User: The target is the NAD(P)-binding domain-containing protein from Companilactobacillus futsaii.

Target sequence: MQELHLKRLIFMVAMGIYNEIPASVCVQDNVDNNPAQIHNLRAAKVIEASSLDYTFLRPGFLIPGPDSVVITHRGENVSGNTTTISSVGAVAVQLVTGNLQASRDSFGLNQPTTKKI

Starting antibody Fv, numbered sequentially along its heavy (HC) and light (LC) chains: VH: EVQLQESGPSLVKPSQTLSLTCSVTGDSVLNYARSWIRKFPGNKLEYMGYIDYKDNTEYHPSLKSRISITRDTSKNQYYLQLNSVTTEDTATYYCARFISSYWGQGTSVTVSS VL: DIVLTQSPATLSVTPGDSVSLSCRASQSVGDFLHWYQQKSHESPRLLIKYATELVSGIPSRFSGSGSGTDFTLSINSVETEDFGMYFCQQWGGDYATFGGGTKLEIK

Predicted structure:
């Protein structure tokens, strides 16, 4: 048995590439609604087809703010419209250091939302 | 009940500007990227470009120097402007919502002297 | 531009026949290929997205296959309402392009 040594890749795309933005957030950026998102989805598909040990980061609109984040996975709707820049950096460090495990996974990253009906 | 409807002139002279309007009902123009597509005589389709809710646009490179797609959210409309037309711009023009499960009926435009 | 070549240009069939329509790309488009139907006096209608995904509301007799450069739209047991033009469209390159179309007609 040969053990494969897979290179680690953390790659930023955008929320919406899986049509995972619910109507209460920003459906305009779902890939079926915005051709600009096709560029992000195409990059993700190239990486998914590789042997790389990747993790995708899917932030919303980047804003300054505290290191506070809700993580959602592929198959889940994203929880908000915005993401703090500091939270993206903090998650990336946790992935690189192994403090957060996400082999071949895709993380939606958003601020915890204020309540909205 | 989502409806897209093209309007504008059916005849335009060479070297003039073609201006078309797409009126959107049953949906906000901001909810989806809005496209213009044309069908030439002989059934050839061309994707001309789109505008999204942030006013980002991407255009077919052959049209980039003379096309403009804009919108007016207060009227729930978006627009095509194609400058310096020639007889080769004669086509049926469609407005469409991306990914194009909703198209307008199309409007036939002839470019002729 | 990525050129899409559709064949045959015309396909004459009897209702009940099963058919396959070909779309070949000049370079790889991955699975970023969509299929449209346009009947006389109607606007185009999206049938298949991303090569194989049947659009909601489209009859299950339609299916898509292929990836890269070679794509097929299949219609199992053609019905009278299926006659018309079929176009493929790609977004695997920088700009969307369409194929020249296949006319499906009764004969």

All structures and binding outcomes here are computed, not measured.

What does HC p.Tyr50Leu do? The tyrosine, in CDR-H2, rests against target Pro35.

Model: Computed binding goes down, so the starting design remains the template. The model cannot place this variant reliably, which leaves its contacts unknown. Branched leucine may fit against the proline less well than a flat ring does.

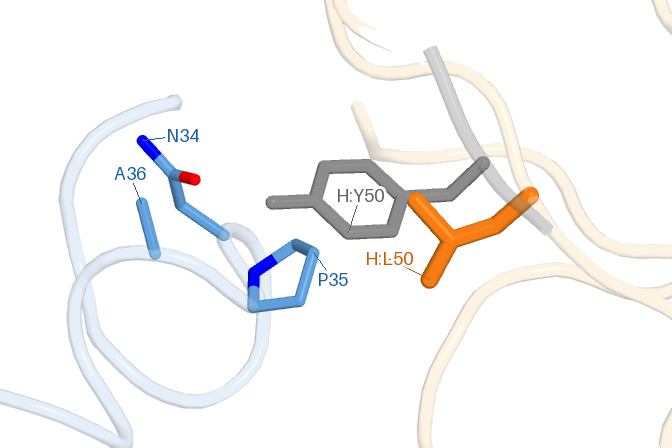
HC p.Tyr50Leu near target Asn34, Pro35 and Ala36, with the old side chain gray, the new one orange and target residues blue. Here and below, any dashes link polar atoms that lie close in one sampled model; a bond that most other predictions lack is treated as absent in the text.

User: What about HC p.Leu30Met with LC p.Phe32Val/p.Tyr50Gln/p.Gly93Arg? LC Phe32 lies against target Ile38, Leu41, Arg42 and Lys45. The others only graze the target: HC Leu30 at Gln28, LC Tyr50 at Val31, Asp32 and Leu41, and LC Gly93 at Arg42.

Model: This is a large predicted loss, and no dependable bound arrangement emerges. Shrinking LC Phe32 plausibly removes packing along the target helix, but the substitutions cannot be judged separately.

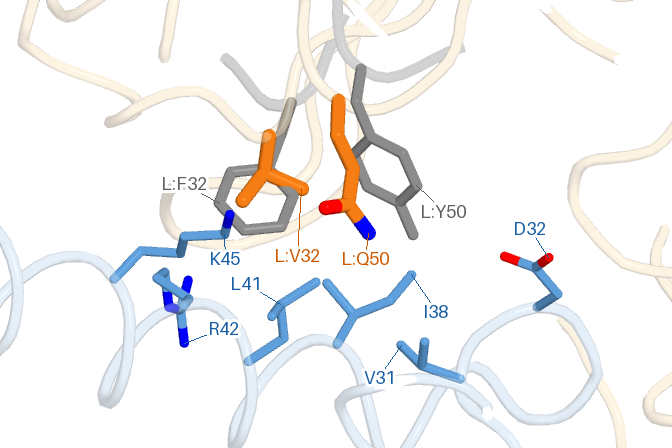
LC p.Phe32Val/p.Tyr50Gln with target Asp32, Ile38, Leu41, Arg42 and Lys45.

User: And HC p.Leu30Pro, at the CDR-H1 leucine that brushes target Gln28?

Model: It is expected to hurt. Proline still brushes Gln28, but hydrogen bonds from HC Asp52 to target Asn34 and HC Glu58 to target His39 disappear, as does HC Phe98 packing against that asparagine. Proline's constrained backbone may shift the neighboring loops.

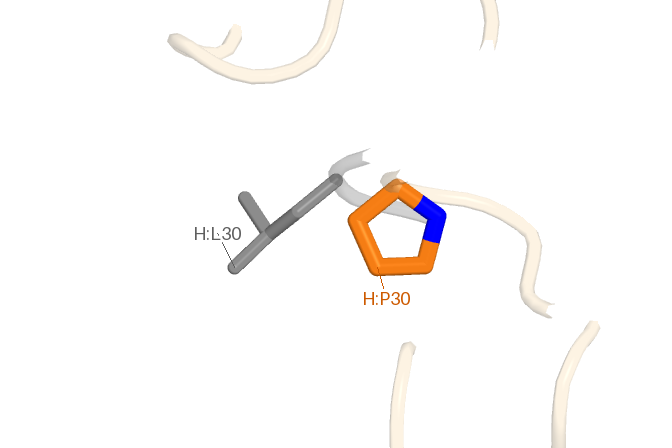
HC p.Leu30Pro, with no target residue close enough to be drawn.

User: Next door, HC Asn31 also makes only glancing contact with target Gln28. How does HC p.Asn31His fare?

Model: It is less likely to bind, by the model. Histidine engages Gln28 no further. LC Lys49 gains packing against target Asp32, but HC Asp52 loses its hydrogen bond to target Asn34 and HC Tyr53 leaves target Cys26. The larger ring may unsettle CDR-H2.

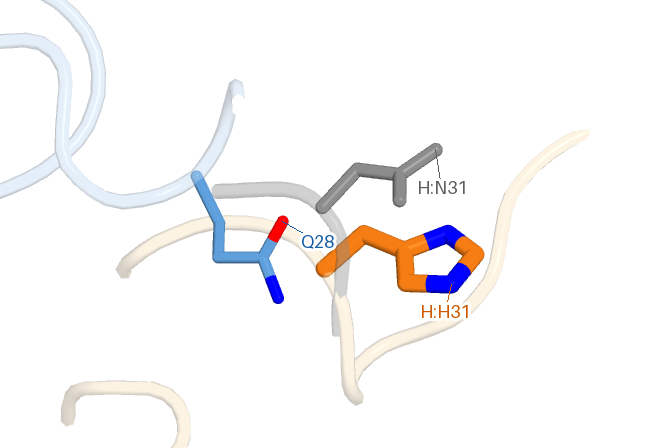
HC p.Asn31His beside target Gln28.

User: HC Phe98, in CDR-H3, covers target Asp32, Asn33, Asn34, Pro35 and Ile38. What happens with HC p.Phe98Thr?

Model: Computed binding is about the same, and the template keeps phenylalanine. Threonine retains only the Pro35 contact, suggesting that the ring's broad footprint contributes less than it appears to.

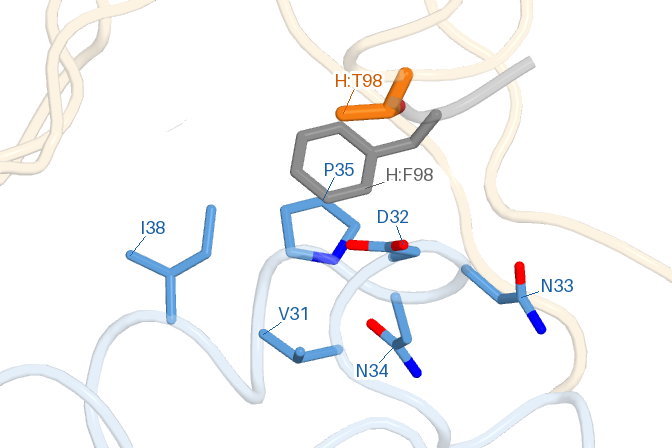
HC p.Phe98Thr with target Val31 through Pro35 and Ile38.

User: Consider HC p.Tyr32Arg with LC p.Gly30Phe. The CDR-H1 tyrosine leans on target Asn33, while the CDR-L1 glycine has no consistent partner.

Model: Computed binding goes up, and this variant becomes the template. HC Arg32 keeps the packing and adds a hydrogen bond to target Asn33, while LC Phe30 covers target Arg42, Lys45 and Val46. Target Arg42 also trades a hydrogen bond with the LC Trp91 backbone for a salt bridge with LC Asp94. An aromatic ring suits valine and the hydrocarbon stems of basic residues, though either substitution could be responsible.

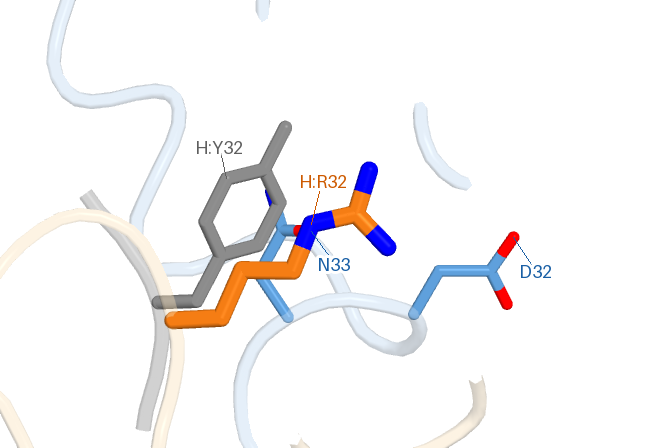
HC p.Tyr32Arg beside target Asp32 and Asn33.

User: HC Asp52, in CDR-H2, now packs against and hydrogen-bonds to Asn34 in a target loop. What does HC p.Asp52Asn do?

Model: It is expected to enhance affinity and is carried forward. Asparagine keeps both interactions, while HC Phe98 slips off target Asn34, so the contacts do not explain the gain. Removing a negative charge may suit a patch containing target Asp29 and Asp32.

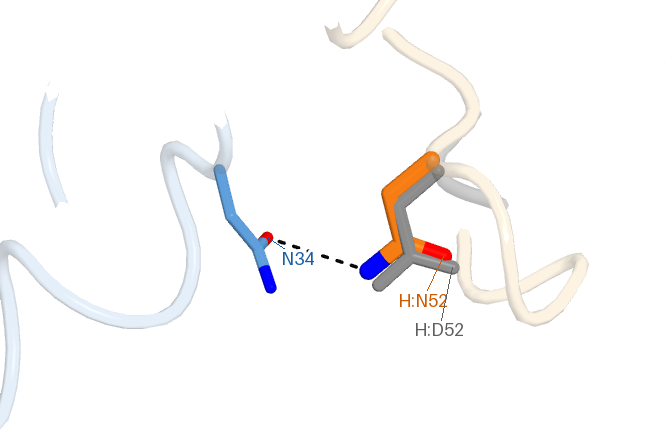
HC p.Asp52Asn beside target Asn34.

User: Its neighbor HC Tyr53 touches target Cys26, Gln28 and Asp29, hydrogen-bonding to the aspartate. What about HC p.Tyr53His?

Model: Predicted binding is essentially unchanged, so the template stands. Histidine preserves everything but the Cys26 contact, and HC Asn52 loses its packing against target Asn34. A smaller polar ring seems sufficient here.

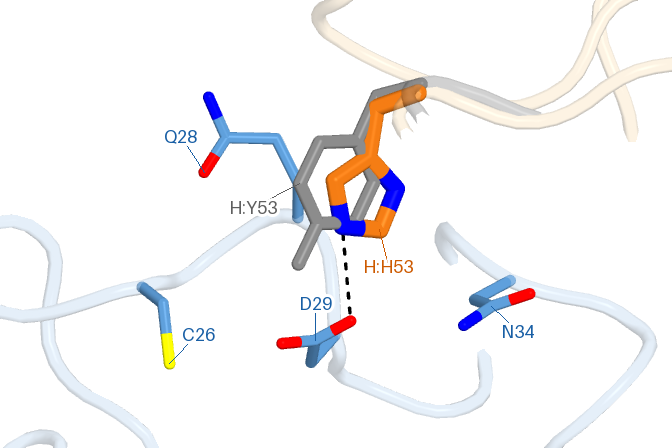
HC p.Tyr53His with target Cys26, Gln28, Asp29 and Asn34.

User: How about LC p.Asp31Tyr/p.Tyr50Asn/p.Gly92Gln/p.Asp94Glu? LC Asp31 and LC Asp94 form salt bridges with target Lys45 and Arg42, respectively. LC Tyr50 hydrogen-bonds to target Asp32, and LC Gly92 skims target Arg42.

Model: The set is expected to reduce affinity. LC Tyr31 packs against target Lys45, and LC Gln92 packs against and hydrogen-bonds to target Arg42, but both salt bridges go. LC Asn50 has no stable contact, and LC Glu94 merely grazes target His39. HC Lys54 also loses a salt bridge to target Asp29, and HC Glu58 releases target His39. The lost charge pairs probably outweigh the additions.

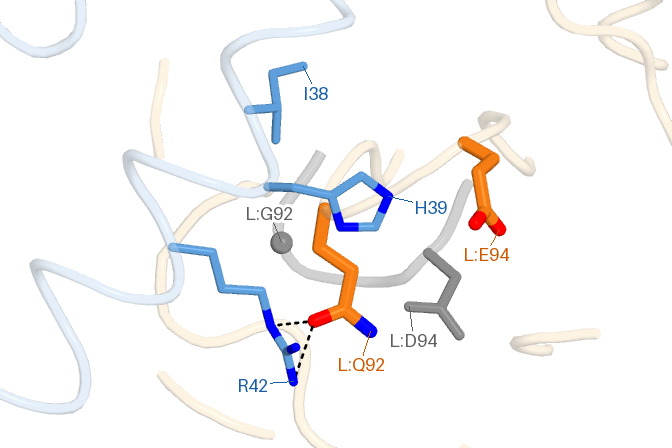
LC p.Gly92Gln/p.Asp94Glu near target Ile38, His39 and Arg42.

User: What of HC p.Ile99Leu with LC p.Val29Ile/p.Tyr50His/p.Gly92Phe? HC Ile99 and LC Val29 have no lasting target contact. LC Tyr50 has its hydrogen bond to target Asp32, and LC Gly92 just reaches target Arg42.

Model: This is a predicted gain, and all four enter the template. LC Phe92, in CDR-L3, lies against target Arg42 and Val46, with a backbone hydrogen bond to the arginine. LC His50 keeps the bond to target Asp32 and packs against it, as does HC Leu99, while LC Ile29 stays uninvolved. LC Phe30 exchanges target Arg42 for Ala49, HC Tyr53 leaves target Cys26, and HC Phe98 leaves target Ile38. Fuller coverage of the helix and of target Asp32 may explain the result, though no substitution is isolated.

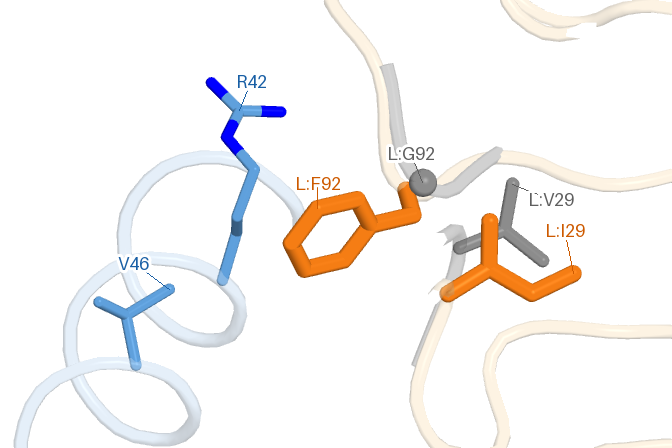
LC p.Val29Ile/p.Gly92Phe with target Arg42 and Val46.

User: And HC p.Arg32Tyr/p.Glu58Leu/p.Phe98Arg/p.Leu99Arg? HC Arg32 and HC Glu58 pack against and hydrogen-bond to target Asn33 and His39, respectively. HC Phe98 contacts target Asp32, Asn33 and Pro35, and HC Leu99 touches that same aspartate.

Model: Computed binding goes down sharply, with no trustworthy placement on the target. Replacing hydrogen-bonding partners while crowding adjacent arginines into CDR-H3 may be too disruptive, even near an aspartate.

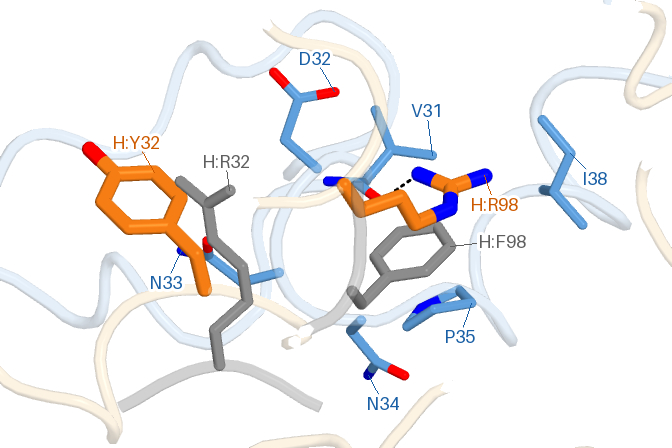
HC p.Arg32Tyr/p.Phe98Arg with target Val31 through Pro35 and Ile38.

User: What does HC p.Leu30Phe/p.Lys54Pro do? The leucine skims target Gln28, and the lysine forms a salt bridge with target Asp29.

Model: The pair is expected to hurt. Neither new residue holds a target contact. HC Arg32 and HC Tyr50 lose hydrogen bonds to target Asn33 and Ala36, and HC Asn52 loses packing. HC Phe98 regains target Ile38, but LC Glu53 approaches the like-charged target Asp32. Loop distortion could be adding to the cost of the missing salt bridge.

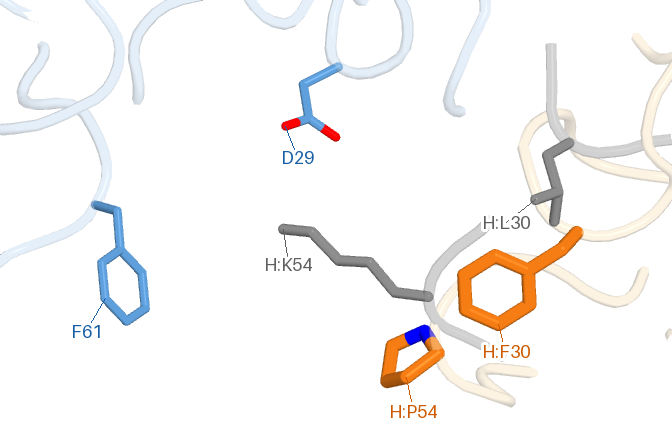
HC p.Leu30Phe/p.Lys54Pro with target Asp29 and Phe61.

User: In this template, HC Tyr50 rests on target Pro35 and Ala36 and hydrogen-bonds to the alanine's backbone. How does HC p.Tyr50Val compare?

Model: It is about as likely to bind, by the model, and tyrosine stays. Valine touches only Pro35. HC Arg32 gains a hydrogen bond to the target Asp32 backbone, while the HC Lys54 salt bridge and the LC Phe92 contact with target Val46 lapse. The ring therefore seems dispensable here. Leucine's earlier loss may reflect its different shape or the different template.

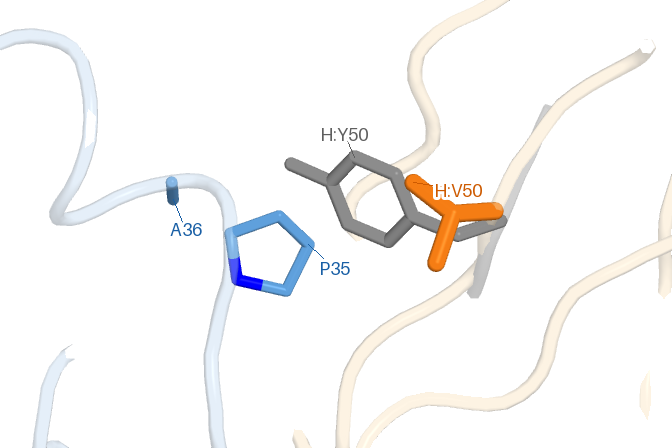
HC p.Tyr50Val beside target Pro35 and Ala36.

User: What about HC p.Phe98Pro with LC p.Phe30Met? The HC ring meets target Asp32, Asn33 and Pro35, and the LC ring meets target Lys45, Val46 and Ala49.

Model: The result is a predicted loss. HC Pro98 keeps only target Pro35, and LC Met30 misses target Ala49. Target Asp32 loses HC Leu99 packing and the LC His50 hydrogen bond. The HC Lys54 salt bridge also goes, although HC Tyr53 regains target Cys26. Since threonine is tolerated at HC 98 in the starting design, proline's rigidity or the LC substitution is a likelier cause than the missing HC ring.

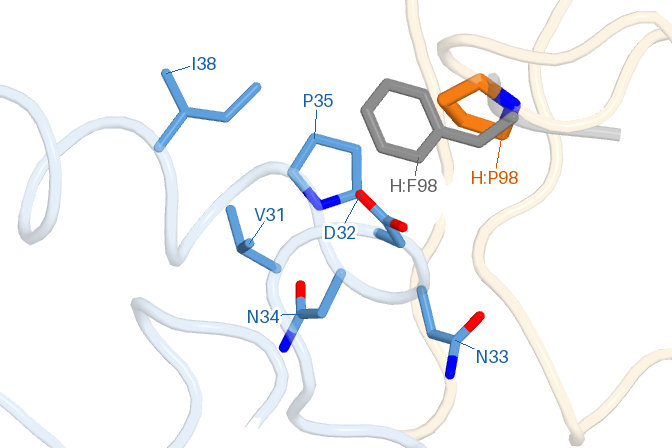
HC p.Phe98Pro with target Val31 through Pro35 and Ile38.

User: Back at HC Tyr50, against target Pro35 and Ala36, what does HC p.Tyr50Lys do?

Model: It is expected to reduce affinity greatly. Lysine touches only Pro35, HC Glu58 loses its hold on target His39, and HC Lys54 loses its salt bridge. Valine gives up target Ala36 and that bridge without a predicted penalty, so the likelier problem is a charge in a nonpolar spot, perhaps one that diverts HC Glu58.

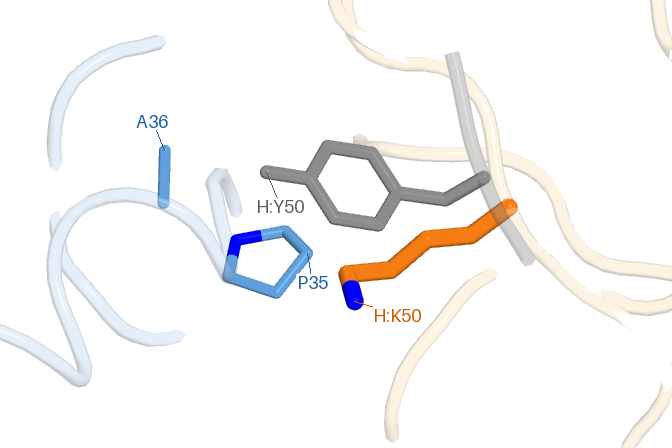
HC p.Tyr50Lys beside target Pro35 and Ala36.

User: How does HC p.Tyr53His fare on the current template, where the tyrosine contacts target Gln28 and Asp29 and hydrogen-bonds to the latter?

Model: Computed binding holds about level, and the substitution is not kept. Histidine reproduces those interactions, which probably explains the tolerance, although LC Phe92 moves off target Val46.

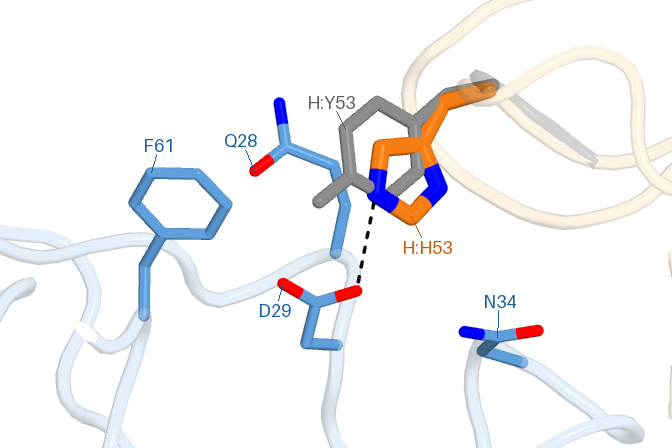
HC p.Tyr53His with target Gln28, Asp29, Asn34 and Phe61.

User: And HC p.Tyr53Ser, starting from those same contacts with target Gln28 and Asp29?

Model: There is little predicted change, so the template stands. Serine keeps only the Gln28 contact, while HC Arg32 gains a hydrogen bond to the target Asp32 backbone. The ring and its hydrogen bond appear either unimportant or readily compensated.

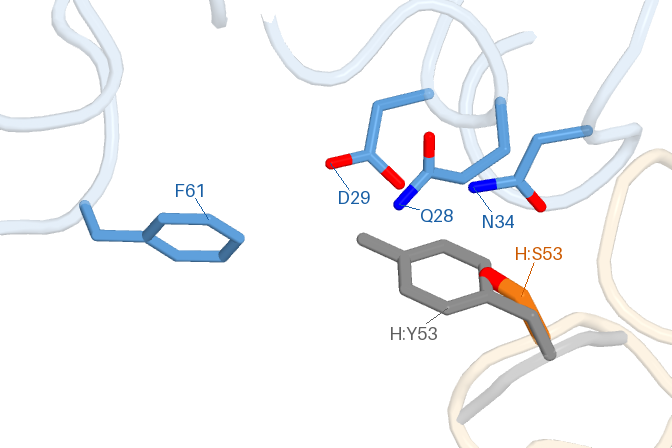
HC p.Tyr53Ser with target Gln28, Asp29, Asn34 and Phe61.

User: Which design is best overall, and what does this target want from a binder?

Model: The best carries HC p.Tyr32Arg/p.Asp52Asn/p.Ile99Leu and LC p.Val29Ile/p.Gly30Phe/p.Tyr50His/p.Gly92Phe. Its computed binding is far above the starting design's, and its interface is confidently modelled.

Final sequence: VH: EVQLQESGPSLVKPSQTLSLTCSVTGDSVLNRARSWIRKFPGNKLEYMGYINYKDNTEYHPSLKSRISITRDTSKNQYYLQLNSVTTEDTATYYCARFLSSYWGQGTSVTVSS VL: DIVLTQSPATLSVTPGDSVSLSCRASQSIFDFLHWYQQKSHESPRLLIKHATELVSGIPSRFSGSGSGTDFTLSINSVETEDFGMYFCQQWFGDYATFGGGTKLEIK

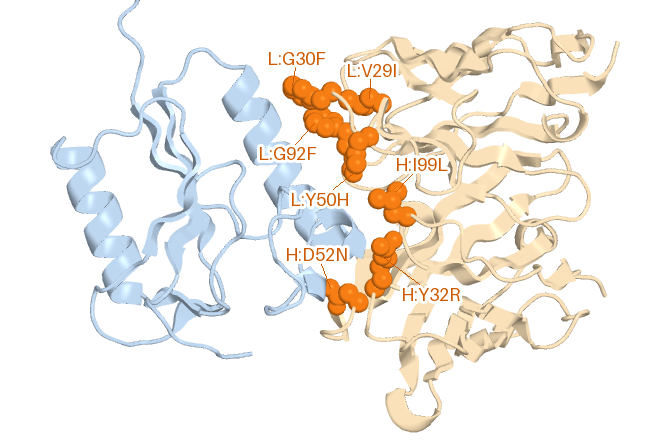
The whole final complex, with the target pale blue, the binder pale orange and side chains that differ from the start as orange spheres.

The predictions favor aromatic side chains at LC 30, 32, 91 and 92 along the target's helical face from Pro35 to Ala49, flanked by LC Asp31 and LC Asp94 pairing with target Lys45 and Arg42. Around target Asp32, they favor a salt bridge from LC Lys49, a hydrogen bond from LC His50 and packing from HC Leu99. Much of this rests on modelled contacts and grouped substitutions, so individual contributions remain uncertain.

Polar partners suit the rest: HC Arg32 and the HC Ala33 backbone for target Asn33, HC Glu58 for target His39, and neutral HC Asn52 for target Asn34, the only predicted gain traced to a single substitution. There is latitude at HC 53 for histidine or serine, at HC 50 for valine and, at least in the starting design, at HC 98 for threonine.

The predictions disfavor lysine at HC 50 and, in the starting design, leucine there, proline at HC 30 and histidine at HC 31. They also disfavor combinations that put proline into the HC binding loops, crowd arginines into CDR-H3, shrink LC Phe32 or give up the LC salt bridges to the target helix.